# Side-chain swaps in a nanobody against quinol monooxygenase YgiN

A tryptophan carried on a helix, with charged residues close by, is the most distinctive feature of this site on YgiN, a quinol monooxygenase from Gammaproteobacteria. All structures here, and whether each swap helps or hurts binding, are computed predictions that no experiment has checked.

Target sequence: MFIAVYEFEIKAGTEAAFRAAWLDVTKAIYQFCGSYGSRLHCSENPLIFVGYAQWPDRAQWERDHQLTDPVYLTARQKMRDCLVQSRTVYTLDVCDDYLQSVHS

Starting nanobody: QVQLQESGGGLVQAGGSLRLSCAASERPVSDYTMGWYRQAPGKEREFVATIRRSGGTYYADSVKGRFTISRDNAKNTVYLQMNSLKPEDTAVYYCAASRGPEPFYVDYWGQGTQVTVSS

Each variant is made from the working design, the best nanobody so far, and compared with it. The starting nanobody holds that role first, although it has no reliably modelled position on the target.

## G100F

The first swap puts phenylalanine in place of G100 in CDR3, whose contacts cannot yet be assigned. It is predicted to impair binding. The variant also lacks a dependable pose, so no contact explains the loss.

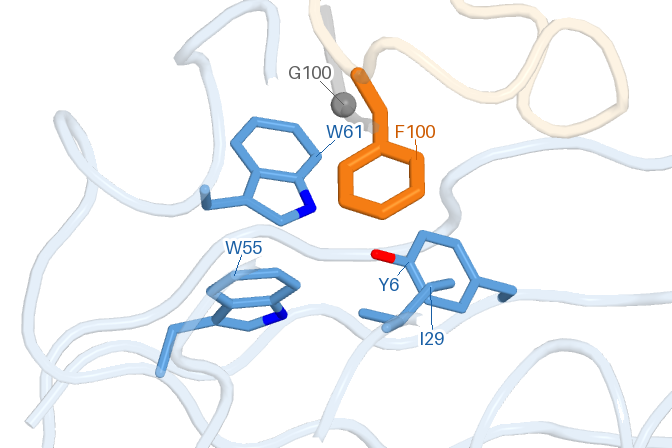
G100F in close-up, with the old residue gray, the new side chain orange, and target residues Y6, I29, W55 and W61 blue. These views use one predicted model apiece and draw its polar contacts as dashes; the description keeps to bonds found in a majority of the models.

## S54L

In CDR2, the small polar S54, also without known partners, becomes leucine. Predicted binding is essentially unchanged. The placement remains uncertain, and the working design keeps its serine.

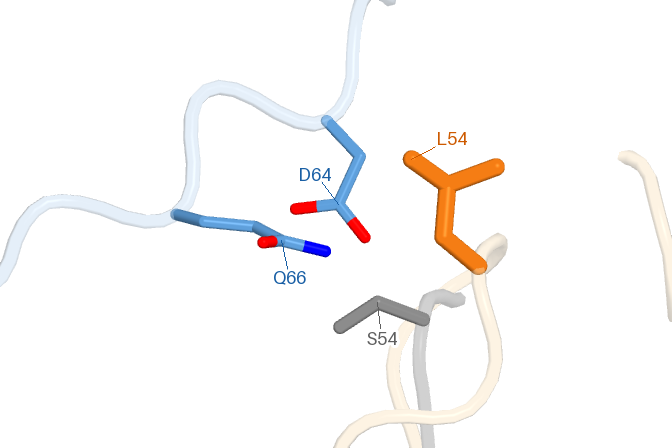
S54L with target residues D64 and Q66.

## R53H

Histidine replaces the neighbouring R53, which has no assigned contacts. This variant comes out behind in the prediction. It has no settled pose to interpret, though histidine gives up both reach and most of the positive charge.

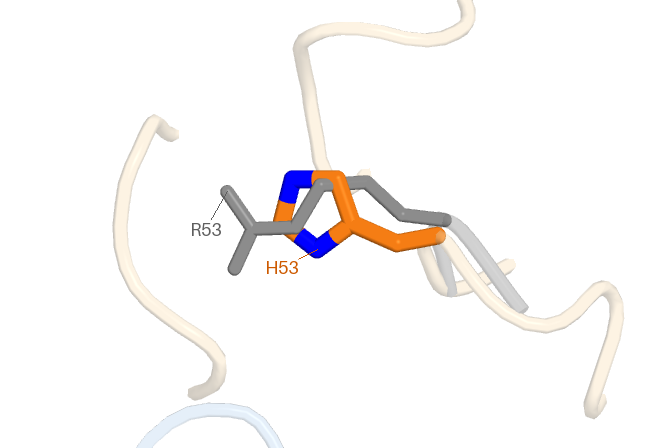
R53H, with the old binder laid onto the new pose and no target residue near enough to draw.

## R53K

The same arginine becomes lysine, keeping the charge on a slimmer tip. The swap is predicted to improve binding and enters the working design. The nanobody now takes a defined position, with K53 hydrogen-bonding to the backbone of target E62 and resting against target D64. A compact amine may fit this acidic stretch better than arginine's broad guanidinium group.

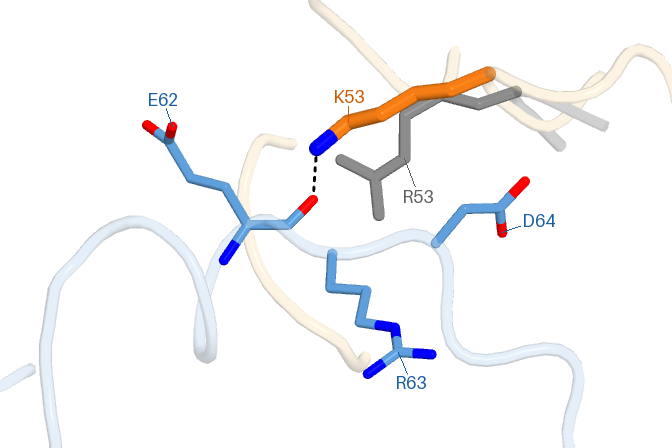
R53K beside target residues E62, R63 and D64.

## R52N

Asparagine replaces R52 in CDR2. The arginine forms a salt bridge with target D64, hydrogen-bonds to the backbone of H65 and lies against Q66, although it sits near the like charge of target R76. Predicted binding is severely impaired. The defined pose disappears, probably because a short, neutral amide cannot hold this target loop in the same way.

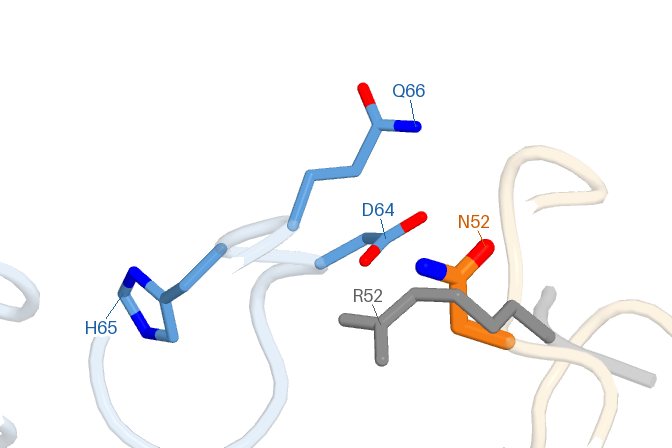
R52N with target residues D64, H65 and Q66.

## R52Y and G100Y

Tyrosines replace both R52, with its hold on the target's D64 loop, and G100, which only grazes target W61. The pair comes out far behind in the prediction. No reliable pose remains. Losing R52 could be enough to explain this, so the effect of Y100 is unknown.

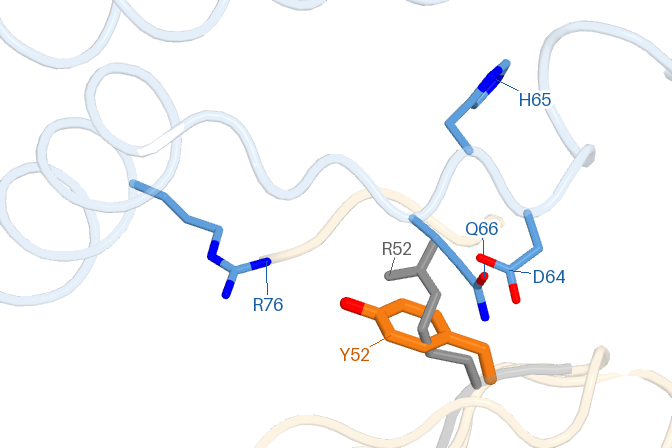
R52Y with target residues D64, H65, Q66 and R76.

## R52N and Y105R

This variant combines R52N with arginine in place of Y105, a CDR3 residue nestled among target Y6, F8, M79 and S86. Together the swaps are predicted to impair binding greatly. The placement is again uncertain. A charge probably suits that largely nonpolar patch poorly, but R52N alone has a similar outcome, so the cost of Y105R cannot be separated.

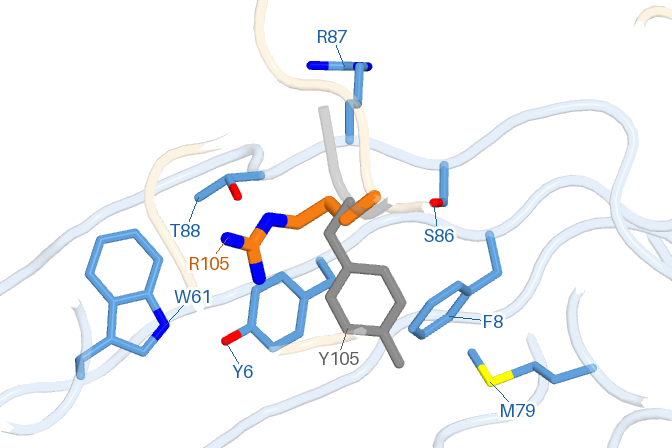
Y105R among target residues including Y6, F8, M79 and S86.

## Y58D and P103D

Aspartates replace Y58 in CDR2, which brushes target Q77 and R80, and P103 in CDR3, which scarcely reaches target R76. The variant comes out ahead in the prediction, and both swaps are carried forward.

Each aspartate forms salt bridges with target R76 and R80, suggesting that charge pairing with this basic helix drives the gain, though neither swap is tested alone. Elsewhere, binder R52 loses its salt bridge and backbone hydrogen bond in this model, and S54 trades a hydrogen bond to target Q66 for simple packing.

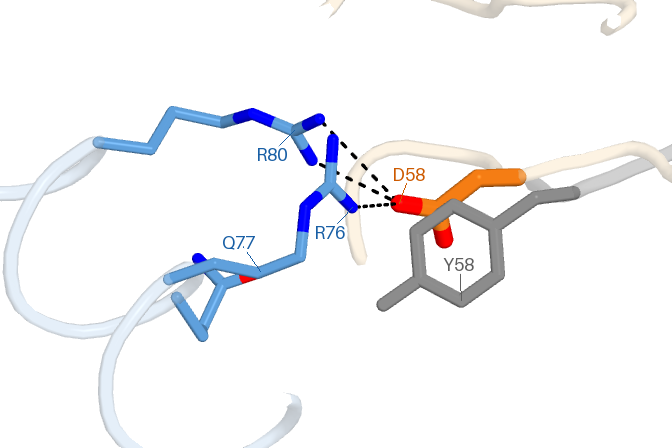
Y58D with target residues R76, Q77 and R80.

## R99D

R99 in CDR3 leans on target W61 and lies near the positive charge of target R58. Reversing its charge with aspartate leaves predicted binding about level, so R99 stays. D99 still meets W61 and removes the like-charge pairing, while other contacts are both gained and lost. The repulsion may be minor, or those shifts may offset its relief.

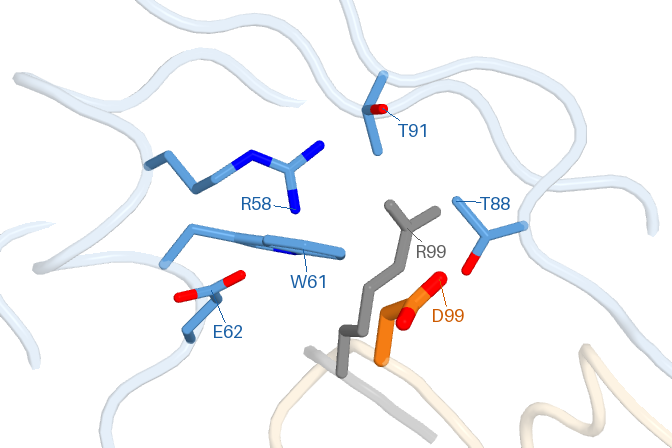
R99D with target residues R58, W61, E62, T88 and T91.

## D103W

Tryptophan takes the place of D103, the CDR3 partner of target R76 and R80. The swap is predicted to impair binding. W103 finds no lasting contact with the target, so its large ring apparently offers nothing in return for the lost salt bridges.

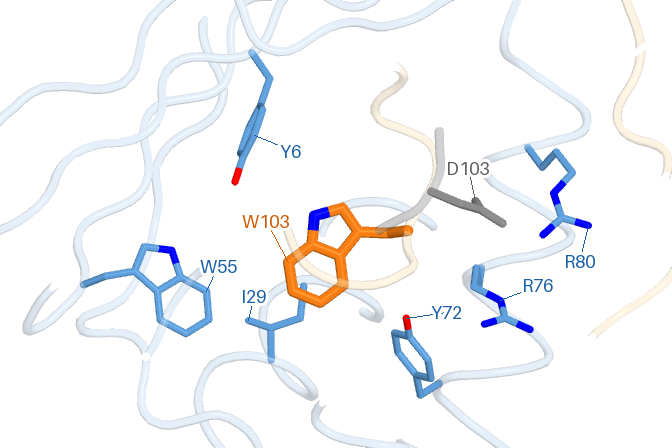
D103W with target residues including Y72, R76 and R80.

## R99F

Phenylalanine replaces R99 alongside target W61 and R58. This variant falls behind in the prediction. The ring still lies against W61 and the like-charge pairing is gone, so the contacts do not explain the result. Since aspartate is tolerated, the position may prefer a polar side chain.

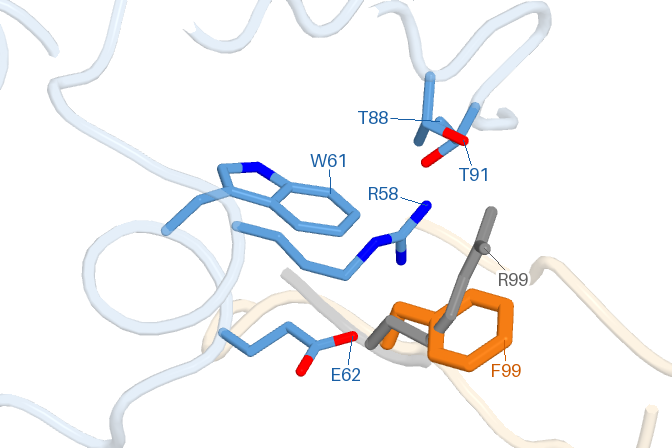
R99F near target residues R58, W61 and T88.

## K53D

K53, which bonds to the backbone of target E62 and rests on D64, becomes aspartate. Binding is predicted to suffer. D53 makes only glancing contact with D64, and the hydrogen bond is lost. A carboxylate cannot donate that bond and is probably unwelcome beside the target's acidic residues.

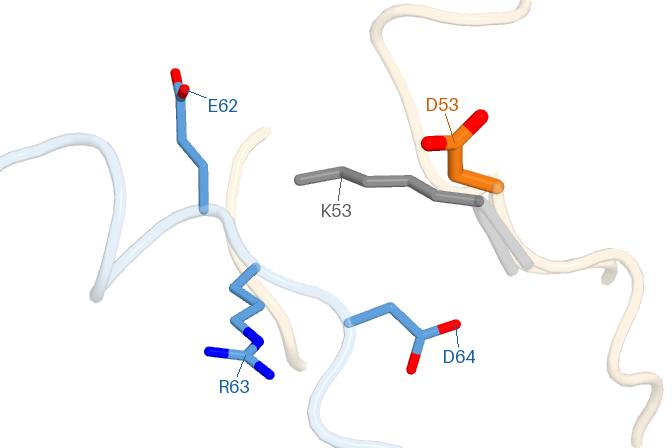
K53D with target residues E62, R63 and D64.

## D103R

Arginine replaces D103, reversing the charge that faces target R76 and R80. The variant comes out far behind in the prediction. It no longer has a dependable pose, most likely because attraction has turned into repulsion. The milder loss with neutral tryptophan fits that reading.

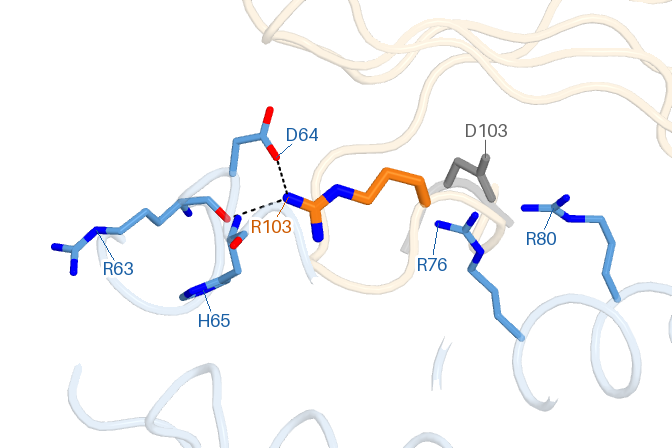
D103R with target residues R63, D64, H65, R76 and R80.

## R99G

Glycine removes the R99 side chain from its place against target W61. The swap is predicted to impair binding. G99 only skims target W61 and E62, and binder D58 loses its salt bridge to target R80. Reduced packing and a more flexible CDR3 could both contribute.

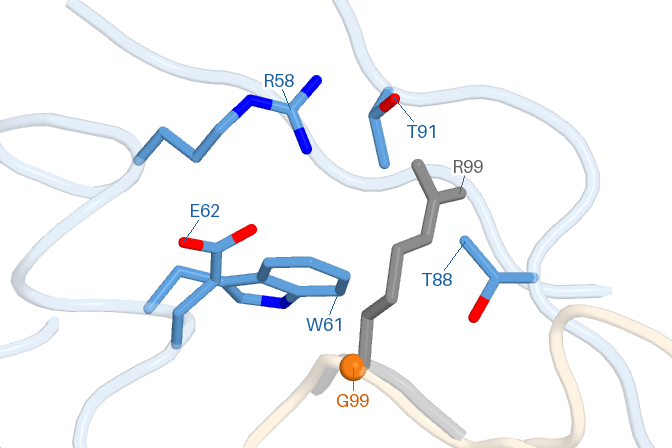
R99G near target residues R58, W61 and E62.

## K53H

Histidine is tried in place of K53, the residue that engages target E62 and D64. It trails the working design in the prediction. H53 keeps the contact with D64 but lacks the hydrogen bond to the E62 backbone. As with R53H, a shorter and mostly neutral side chain seems a poor match for this acidic stretch.

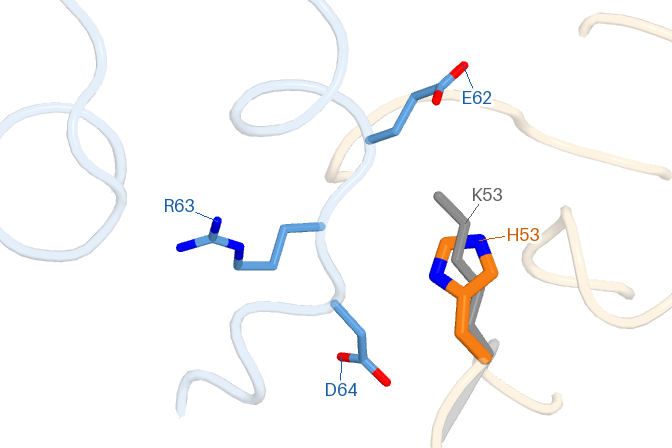
K53H with target residues E62, R63 and D64.

## G100R

G100, in marginal contact with target W61, becomes arginine. This swap is predicted to improve binding greatly and joins the working design.

R100 lies against target W55 and W61 and hydrogen-bonds to the W61 backbone, while the adjacent binder residue P101 shifts from those tryptophans to target D64. Arginine's flat, positive tip can sit favorably against aromatic rings while donating hydrogen bonds, which may explain the gain. Bulk alone seems insufficient, given the result for G100F, although that swap is tested in the starting nanobody.

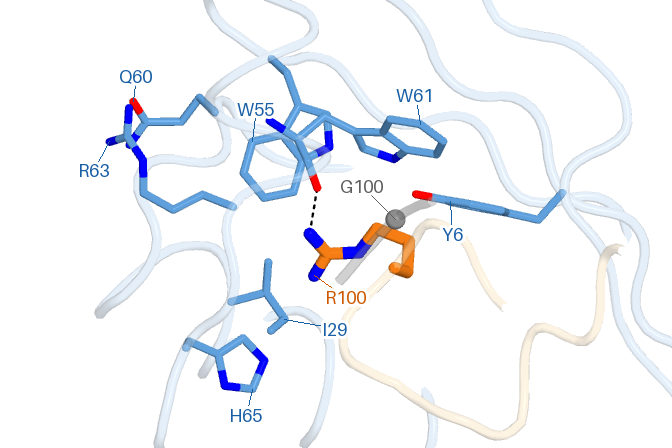
G100R among target residues including Y6, I29, W55 and W61.

## F104Y

F104 in CDR3 sits against target R76, M79 and L83, and its backbone hydrogen-bonds to target S86. With tyrosine here, the variant comes out ahead in the prediction and becomes the working design. Y104 keeps the same partners, so the contacts leave the gain unexplained. The added hydroxyl may suit the polar edge of this hydrophobic patch.

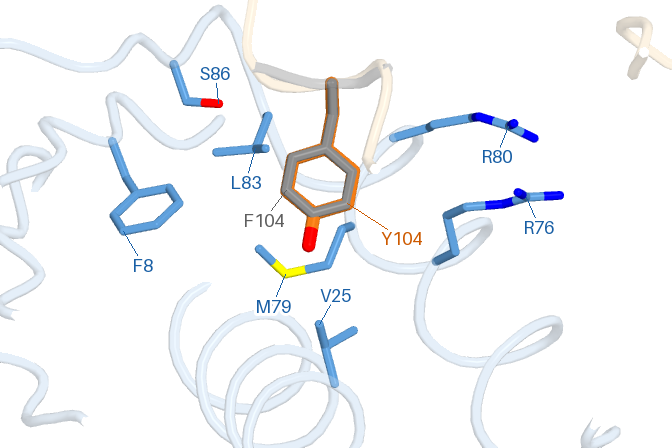
F104Y with target residues including R76, M79, L83 and S86.

## K53Y

Tyrosine replaces K53 at target E62 and D64. The swap is predicted to impair binding. Y53 preserves both the hydrogen bond and the packing, but binder R52 loses its bond to the target H65 backbone and binder D58 its salt bridge to target R76. The hydrogen bond at position 53 therefore seems insufficient, and lysine's charge or slender shape probably matters too.

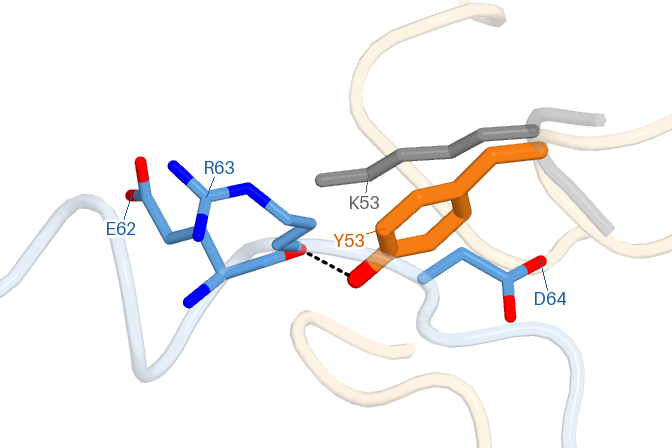
K53Y with target residues E62, R63 and D64.

## P101Y

P101 in CDR3, which rests on target D64 and H65, becomes tyrosine. The variant comes out behind in the prediction. Y101 reaches target D64, Q66, L67 and Y72 and hydrogen-bonds to the L67 backbone. However, binder R52 and E102 lose their hydrogen bonds to target H65, and R100 leaves target W55. Proline may hold the loop in a shape that serves its neighbours, a role the new contacts do not make up for.

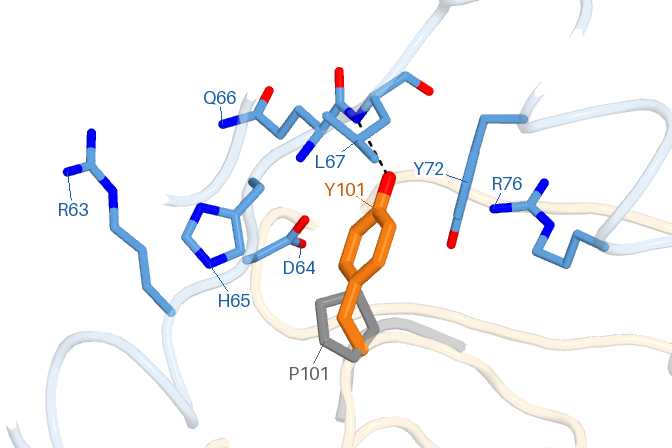
P101Y with target residues including D64, H65, Q66, L67 and Y72.

## R53K, Y58D, G100R, P103D and F104Y together

The best design overall is the working design reached with F104Y. It carries these five swaps, has a confidently modelled interface, and comes out far ahead of the starting nanobody in the prediction.

Final nanobody: QVQLQESGGGLVQAGGSLRLSCAASERPVSDYTMGWYRQAPGKEREFVATIRKSGGTDYADSVKGRFTISRDNAKNTVYLQMNSLKPEDTAVYYCAASRRPEDYYVDYWGQGTQVTVSS

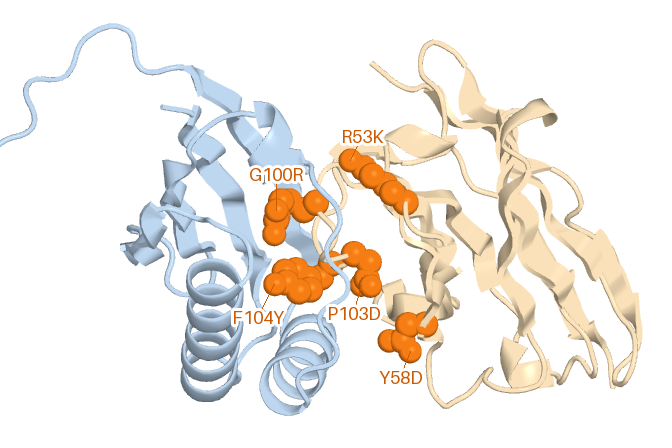
The whole final complex, with the target pale blue, the binder pale orange, and side chains that differ from the start as orange spheres.

## What the predictions favor on YgiN

The predictions favor a binder that matches two oppositely charged regions. The acidic stretch around target E62 and D64 suits arginine at binder position 52, whose salt bridge to D64 is present again in the final model, and lysine at 53. The basic helix bearing target R76 and R80 suits aspartates at binder positions 58 and 103, with the more direct evidence for 103.

CDR3 supplies most of the remaining interface. Arginine is favored at position 100, against target W55 and W61, and tyrosine at 104, against target M79 and L83. Binder Y105 covers target Y6 and F8, while binder E102, V106 and D107 add hydrogen bonds, though none of these is tested alone. Position 99 accepts either arginine or aspartate.

The predictions argue most strongly against replacing R52 or placing a positive charge at 103. They also disfavor tryptophan at 103, acidic or aromatic residues at 53, phenylalanine or glycine at 99, and phenylalanine at 100. At 101 they prefer proline to tyrosine, whose extra contacts come at the expense of those made by nearby binder residues.